The surface that this nanobody covers on the protein archease combines an exposed stretch of β-strands with neighbouring helices and loops. It is rich in charged side chains and leaves several backbone groups open to hydrogen bonding. All structures and outcomes described here are computed predictions, and none comes from an experiment.

The target sequence is: MKRYEFIKHTADIGIKVYGKDKKSLFLNAAYAFFALITDLKTVTPKKEIKLEVKGQDLEDLFFNWLDELLFLFDTKGFVGCEITIEKLEQKKILAKIKGENFNPQKHPLNACIKAVTYHNFKVNHIDDRFQAQVIFDI

The starting nanobody is: DVQLQESGGGLVQAGGSLRLSCAASGSLSDFYAVGWWRQAPGKEREFVARILDDGDEQLADSVKGRFTISIDSAENTLALQMNRLKPEDTAVYYCFAVDVEEYWGQGTQVTVSS

A model of the two together, with the target as the first chain:
């Protein structure tokens, strides 16, 4: 099953994300995000980070989820390669991410992401499945 | 709920070989990753090897060149071939599988005597 695909238009870079349920959608979004930044095949699950992210509704929570992953990369250089969703509620996600710190000698840098944006931001529930679209500022 | 069952552990002399096997109640191809972790006495669990859903394999640096990981699709089993074993490989070896949630086997003891 396809988890995500990249969106590449003119100056914009983004992701389309698919999930059979809400947890799968958030899980696959995290993989897509880190796969934009580097080659996930080069990342090993050496260290673990636990996250709690809050939002006002599903769309806000999904945006804040990606924003927190960007924050982890920007501040700590963390790249994830193994994600589990421990709890997903209406306004909160609790997750565990295994990965390692970014190392330019090991990990290629495929994109520099400045921000998660609301441009063409979508979270849809269609035919009992979820999909989302996010465009990043680079 | 996914059930994972390891087999093949035991006592082996240094330089010897051992093959671990893991049977799963669900299709191994349904997970993002399947693999092996180990825990030596008094230490935290450490990554050994995994296979990703695209078929790519990763091994820890400490076991590269000595260990091989594989899936037998016909039998739906995950295997870890361990060659040139060292006393520091002594540990409980855990089969794991992960997608949204992670699943662990009960573990199998591998003891490498000098």
């Amino acid at each position: 099953m396809k988890r995500y695909e990249f969106i590449k238009h003119t100056a914009d870079i983004g992701i389309k994300v698919y999930g059979k349920d809400k947890k799968s959608l958030f899980l696959n979004a995290a993989y897509a995000f880190f796969a934009l930044i580097t080659d996930l095949k080069t990342v090993t699950p050496k260290k673990e980070i636990k996250l709690e992210v809050k939002g006002q509704d599903l769309e806000d929570l999904f945006f804040n989820w990606l924003d927190e992953l960007l924050f982890l990369f920007d501040t700590k250089g963390f790249v994830g390669c193994e994600i589990t969703i421990e709890k997903l509620e209406q306004k909160k996600i609790l997750a565990k991410i295994k990965g390692e710190n970014f190392n330019p000698q090991k990990h290629p840098l495929n994109a520099c992401i400045k921000a998660v944006t609301y441009h063409n931001f979508k979270v849809n529930h269609i035919d009992d499945r979820f999909q989302a679209q996010v465009i990043f500022d680079i | 709920d996914v059930q994972l069952q390891e087999s093949g552990g035991g006592l082996v002399q240094a330089g010897g070989s051992l093959r671990l096997s893991c049977a799963a109640s669900g299709s191994l191809s349904d997970f993002y990753a399947v693999g092996w972790w180990r825990q030596a006495p008094g230490k935290e669990r450490e990554f050994v090897a995994r296979i990703l859903d695209d078929g790519d394999e990763q091994l820890a640096d400490s076991v590269k060149g000595r260990f091989t990981i594989s899936i037998d699709s016909a039998e739906n089993t995950l295997a870890l071939q361990m060659n040139r074993l060292k006393p520091e490989d002594t540990a409980v070896y855990y089969c794991f599988a992960v997608d949204v949630e992670e699943y662990w086997g009960q573990g199998t003891q591998v003891t490498v005597s000098s």

Numbering runs sequentially along each chain and follows no antibody scheme. At the start, the binder's CDR1 rests against target Arg3 and Tyr31, while CDR2 hydrogen-bonds to the backbone of target Lys41, Val43 and Cys81. CDR3 lies along the target strand bearing Glu82 and Ile85, and framework aromatics cover target Pro45. Each step alters the current lead, the best design so far.

The first step combines F96W, D99V and V100A in CDR3. Binder Phe96 grazes target Glu82, Asp99 forms a salt bridge with target Arg3, and Val100 lies against target Lys23 and Ile85, pairing with the latter's backbone. Versus the current lead, this variant is probably a much weaker binder, and it is discarded. Trp96 meets Glu82 more fully, but Val99 loses the salt bridge and Ala100 retains only the backbone bond. Binder Arg50 also loses its salt bridge to Glu82. Lost charge pairing and packing may both matter, though no single swap can be blamed.

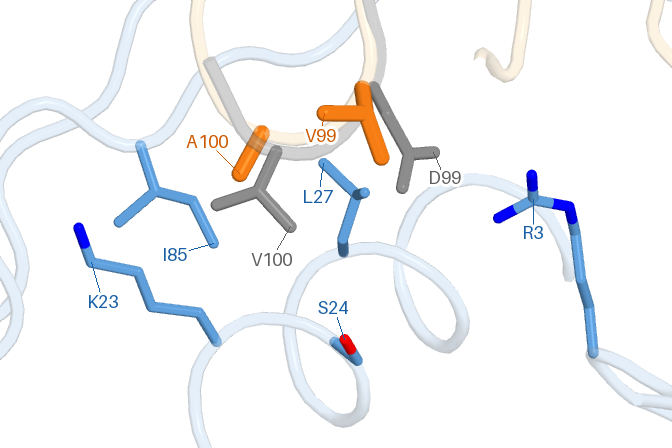
V100A and D99V near target Arg3, Lys23, Leu27 and Ile85, with old side chains in gray, new ones in orange and target residues in blue. Each close-up shows one of several predicted models, with close polar atoms joined by dashes; only those that persist from model to model count as bonds in the text.

A33S alters a CDR1 alanine that has no stable contact with the target. The prediction is that it strengthens binding, and the variant becomes the current lead. Ser33 hydrogen-bonds to target Glu82, binder Arg50 reaches the backbone of target Val43, and binder Glu102 no longer sits near the like charge of Glu82. A small hydroxyl plausibly gives this carboxylate a partner without crowding it.

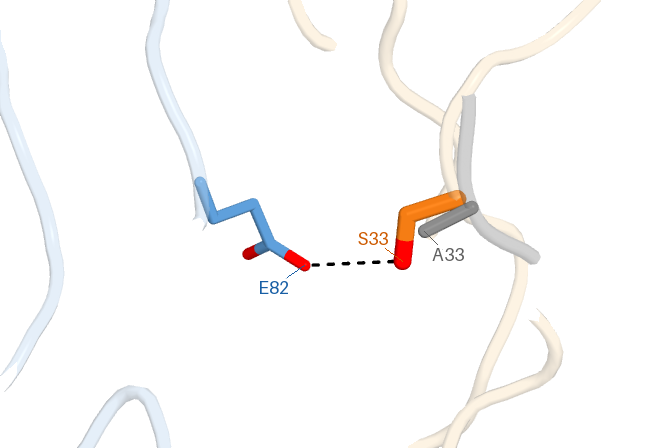
A33S beside target Glu82.

Y32F removes the hydroxyl from a CDR1 ring that rests on target Arg3 and Tyr31. Predicted affinity falls below that of the current lead, so the swap is set aside. Phe32 touches the same residues, and the contacts do not explain the decline.

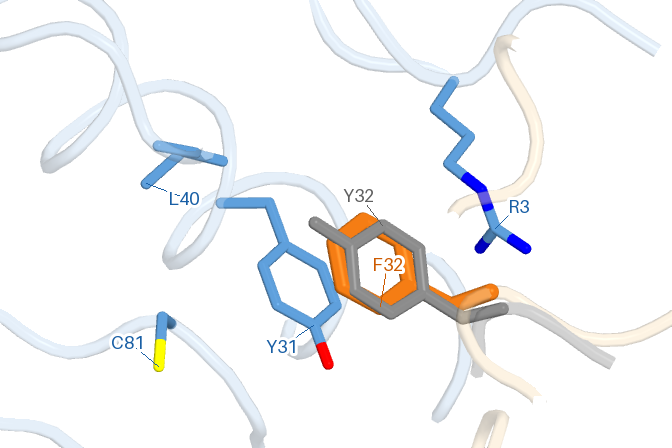
Y32F with target Arg3, Tyr31, Leu40 and Cys81.

The next step joins Y32F to V98T and E101H in CDR3. Beforehand, Tyr32 meets target Arg3 and Tyr31, Val98 leans on target Glu82, and Glu101 forms a salt bridge with target Lys23. The combination is expected to improve binding, and all three swaps are carried forward. Phe32 now also reaches target Leu40, binder Leu52 settles against target Leu40 and Lys41, and binder Arg50 bonds to the Leu40 backbone. Thr98 stays against Glu82, while His101 gives up the salt bridge and binder Val100 loses its packing with target Ile85. A closer fit around Leu40 may outweigh these losses. The credit belongs to the set, particularly as Y32F alone is unfavourable.

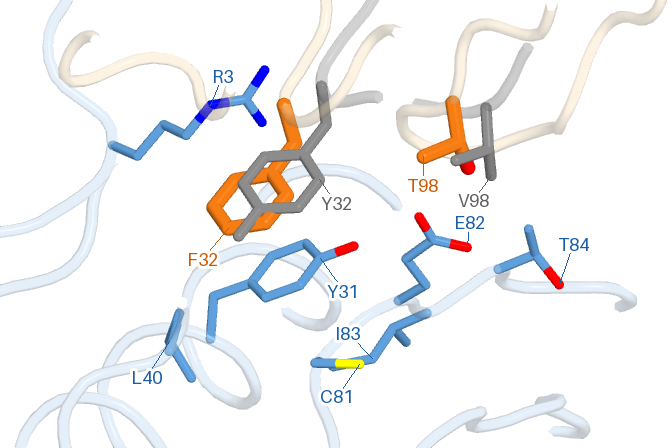
Y32F and V98T with target Arg3, Tyr31, Leu40 and Glu82.

E57I replaces a CDR2 glutamate that only brushes target Lys41. Once it is introduced, the modelled interaction weakens, and Glu57 stays. Ile57 finds no lasting partner, so the cost may come from leaving a hydrophobic side chain exposed.

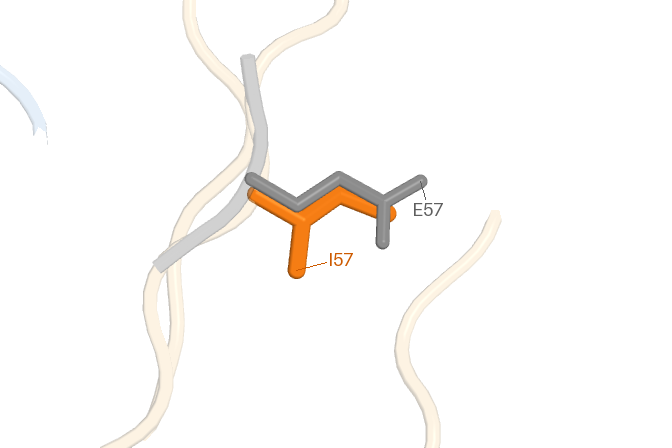
E57I, with no target residue close enough to be drawn.

T98A shortens the CDR3 threonine lying against target Glu82. This variant is dropped, as it is predicted to bind worse. Ala98 still touches Glu82, so the contacts offer no clear cause, though threonine's branched shape may support the local backbone.

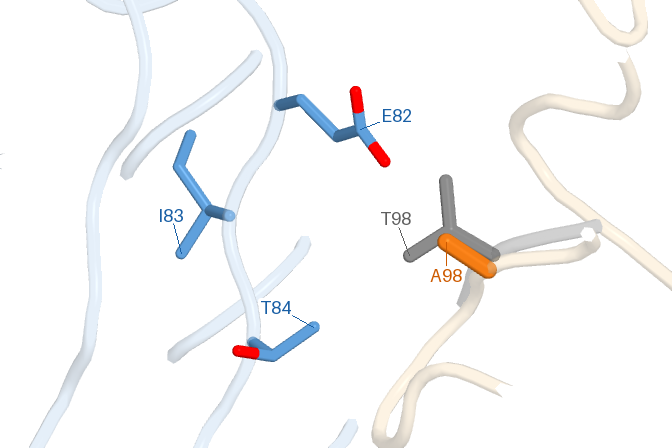
T98A beside target Glu82, Ile83 and Thr84.

H101N changes a CDR3 histidine in glancing contact with target Lys23, Thr84 and Ile85. The variant is predicted to bind about as well as the current lead, which is retained. Asn101 skims Thr84 and Ile85, suggesting a peripheral position.

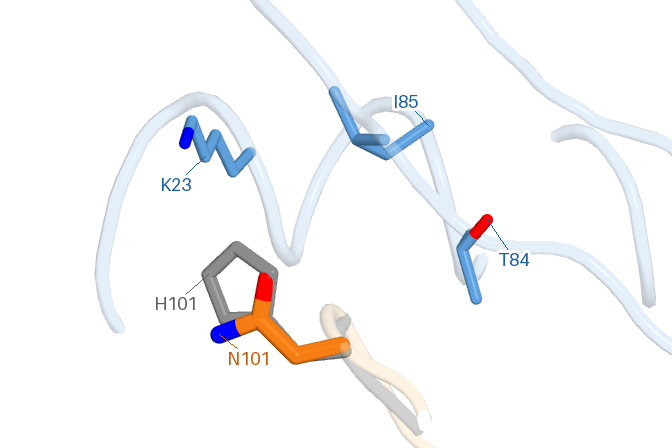
H101N near target Lys23, Thr84 and Ile85.

D99E lengthens the CDR3 acid that pairs with target Arg3. The expectation is that binding remains essentially unchanged, and Asp99 is kept. Glu99 preserves the salt bridge and adds contact with target Leu27, while binder Ser33 fits closer to target Glu82. Either acid appears able to serve the arginine.

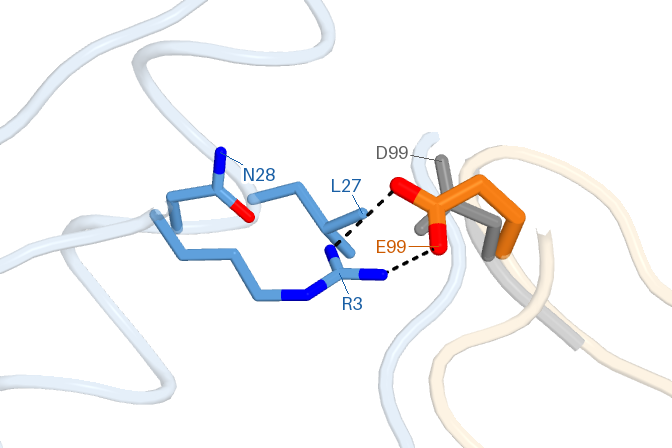
D99E with target Arg3, Leu27 and Asn28.

Q58S shortens a CDR2 glutamine that lies against target Lys41 and hydrogen-bonds to target Thr44 and the backbone of Lys41 and Val43. Computed affinity rises above that of the current lead, and the swap is adopted. Ser58 keeps only the bond to the Lys41 backbone, so the contacts alone do not account for the gain. Perhaps a short side chain makes that bond with less strain or less loss of freedom.

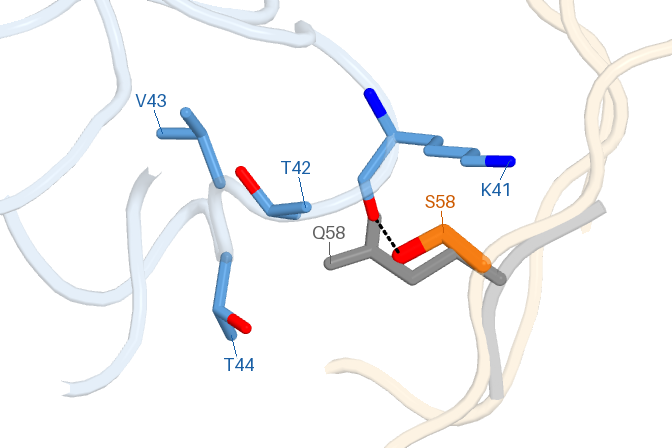
Q58S alongside target Lys41, Thr42, Val43 and Thr44.

H101M returns to the CDR3 histidine at the fringe of target Lys23, Thr84 and Ile85. It is expected to leave binding much as it is, and is not taken up. Met101 merely brushes Thr84, again suggesting that this side chain contributes little.

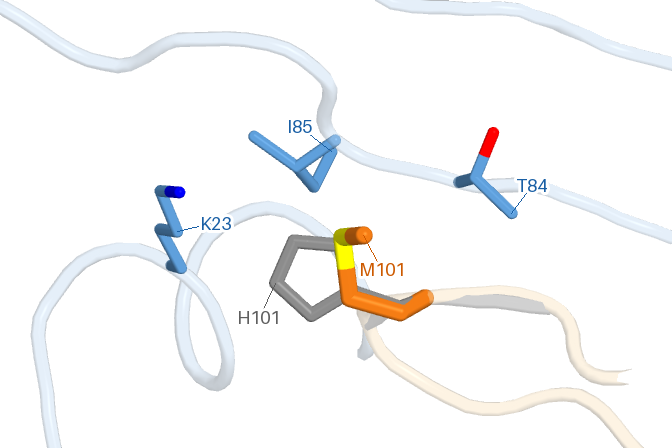
H101M near target Lys23, Thr84 and Ile85.

V100Y places an aromatic ring where the CDR3 valine touches target Lys23 and shares a backbone hydrogen bond with target Ile85. With this swap, the predicted interaction weakens, and valine remains. Tyr100 keeps both contacts and also presses against Ile85. The added contact evidently does not help, possibly because the ring fits awkwardly beside the paired backbones.

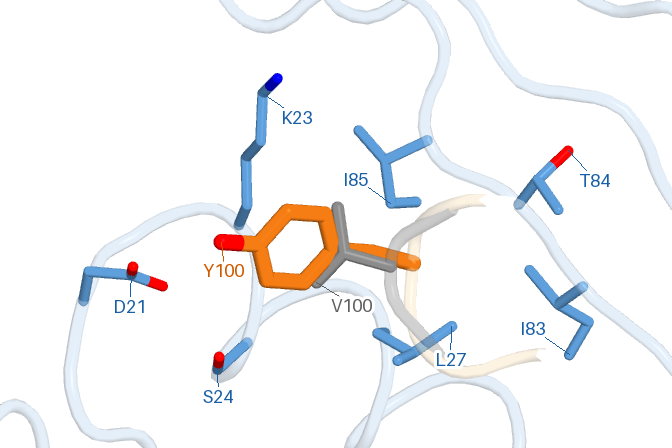
V100Y among target Lys23, Ser24, Leu27 and Ile85.

F96Y adds a hydroxyl to the CDR3 ring that now rests against target Glu82. The variant brings no predicted gain or loss, so Phe96 stays. Tyr96 hydrogen-bonds to target Glu82 and Lys98, and binder Ser33 and Thr98 close in on Glu82. The new bonds may only repay the cost of stripping water from these polar groups.

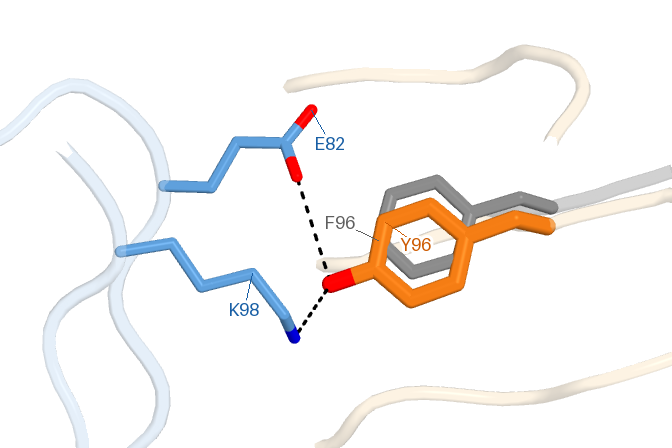
F96Y with target Glu82 and Lys98.

V100M puts a long, flexible side chain in place of the valine that meets target Lys23 and the Ile85 backbone. Against the current lead, it is predicted to be the weaker binder and is rejected. Met100 retains the backbone bond and spreads over target Lys23, Ser24 and Ile85, while binder Ser33 and Thr98 gain packing with target Glu82. As with tyrosine, broader contact is no advantage, perhaps because compact, β-branched valine better suits a strand-like backbone.

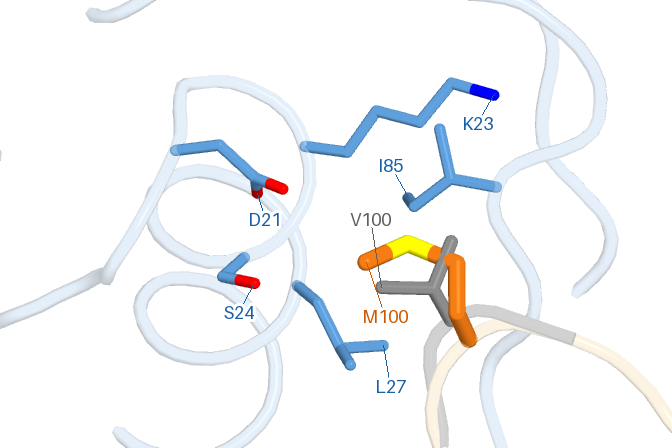
V100M among target Lys23, Ser24, Leu27 and Ile85.

D30G removes the side chain of a CDR1 aspartate whose backbone hydrogen-bonds to target Arg3. Binding is predicted to be about the same, and the current lead stands. Gly30 makes the same bond, which needs no side chain.

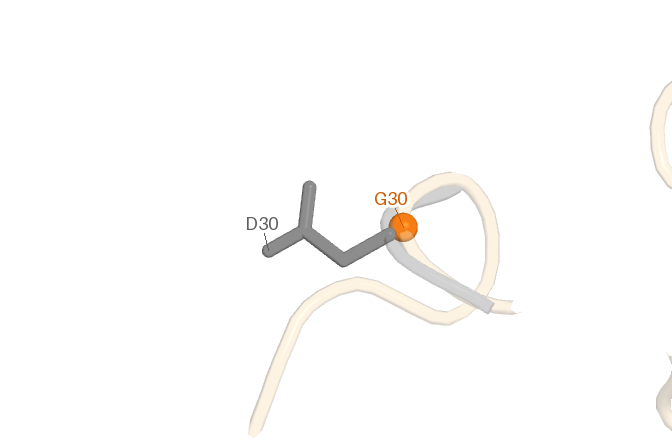
D30G, with no target residue near enough to be shown.

Another step combines L52Q and D56Y in CDR2 with F96I in CDR3. Binder Leu52 covers target Leu40 and Lys41, Asp56 touches Lys41, and Phe96 meets target Glu82. Predicted affinity stands far below that of the current lead, and none of the swaps is kept. Gln52 and Ile96 lose steady contact with the target, binder Phe32 parts from target Arg3 and Leu40, and binder Arg50 releases the Leu40 backbone. Binder Glu102 also comes near the like charge of target Glu48. Lys41 gains a backbone hydrogen bond from Tyr56 and a salt bridge from binder Asp54, but these do not compensate. Disruption of the hydrophobic cluster around Leu40 is a likely contributor, although the swaps are not tested separately.

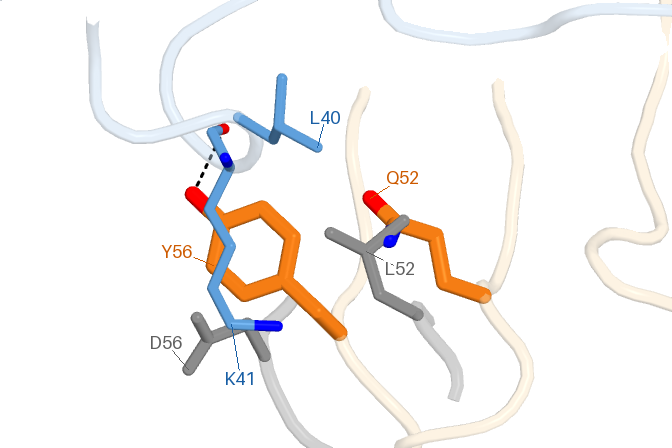
D56Y and L52Q beside target Leu40 and Lys41.

V100W brings tryptophan to the CDR3 site where valine contacts target Lys23 and the Ile85 backbone. It is expected to weaken binding greatly and is discarded. Trp100 holds the backbone bond and lies against target Lys23, Leu27 and Ile85, while binder Ser33 loses its hydrogen bond to target Glu82. The bulky ring may shift the binder out of its preferred seating.

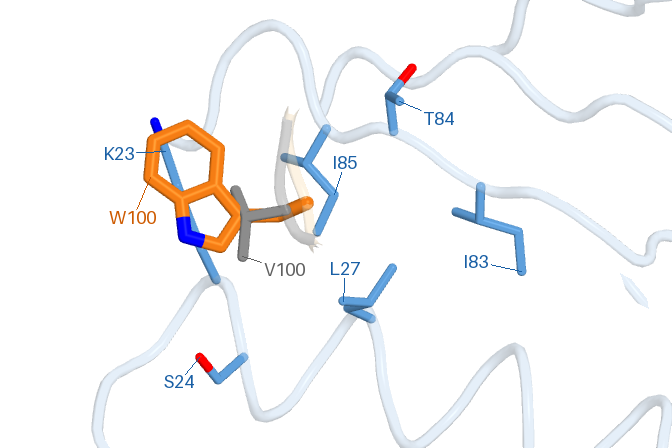
V100W among target Lys23, Ser24, Leu27 and Ile85.

E57T revisits the CDR2 glutamate that grazes target Lys41. The modelled result is neither gain nor loss, and Glu57 is retained. Thr57 keeps the light contact, and binder Arg50 loses its salt bridge to target Glu82 without evident cost. Taken with E57I, this suggests that polarity matters more here than charge.

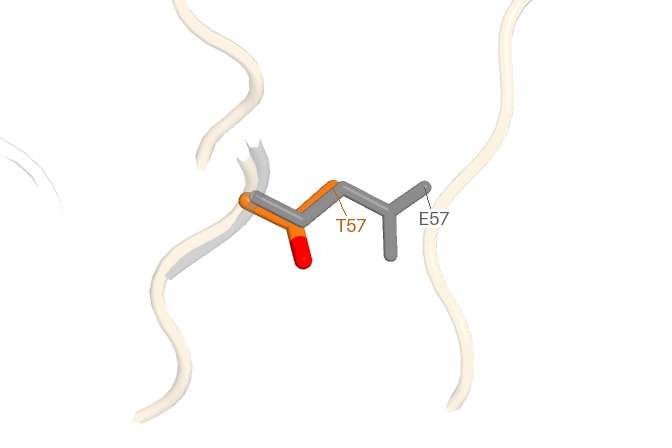
E57T, with no target residue within drawing distance.

D53N neutralises a CDR2 aspartate that forms a salt bridge with target Arg3. Versus the current lead, the variant is predicted to be an equally good binder, and it is not adopted. Asn53 only skims Arg3, and hydrogen bonds disappear from binder Ser33 to target Glu82 and from binder Arg50 to the target Cys81 backbone. The contacts do not explain this tolerance, though binder Asp99 still offers Arg3 a countercharge.

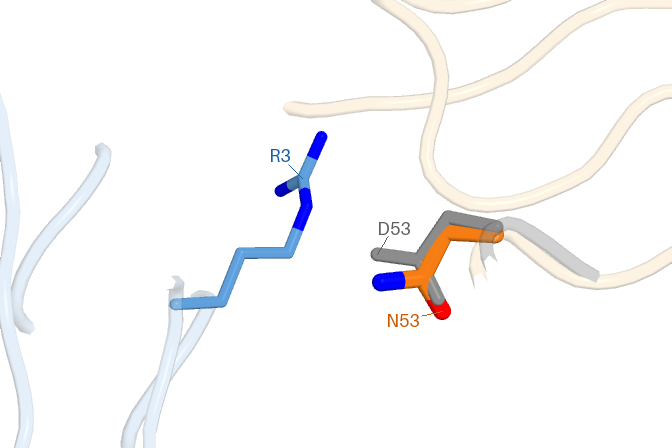
D53N beside target Arg3.

The best design overall carries Y32F, A33S, Q58S, V98T and E101H. It is predicted to bind far better than the starting nanobody, and its interface is modelled with confidence.

Its sequence is: DVQLQESGGGLVQAGGSLRLSCAASGSLSDFFSVGWWRQAPGKEREFVARILDDGDESLADSVKGRFTISIDSAENTLALQMNRLKPEDTAVYYCFATDVHEYWGQGTQVTVSS

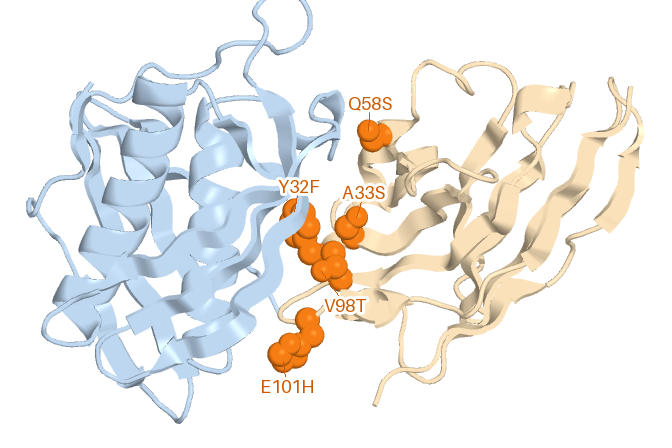
The whole final complex, with the target in pale blue, the binder in pale orange and side chains that differ from the start as orange spheres.

On this target, the predictions favour a binder that covers Leu40 with hydrophobic side chains, as Phe32 and Leu52 do, although Phe32 is favoured only alongside its companion swaps. Around target Glu82 they favour a small hydroxyl at binder position 33, threonine over alanine at 98, and probably an aromatic ring at 96. The exposed target backbone is met by binder Arg50, a short serine at 58 and the main chain of a compact valine at 100. Binder Asp99 pairs with target Arg3, and glutamate serves equally well. Binder Trp37 and Phe47 cover target Pro45, and Glu102 pairs with target Lys96 and Lys98, though these positions, like Arg50, are never varied.

Binder positions 30, 53 and 101 tolerate the single swaps tried. The predictions disfavour larger side chains at 100, hydrophobic isoleucine at 57, and combinations that strip either the Leu40 cluster or the contacts of positions 99 and 100. Overall, they favour side chains that fit the space available over those that simply touch more of the target.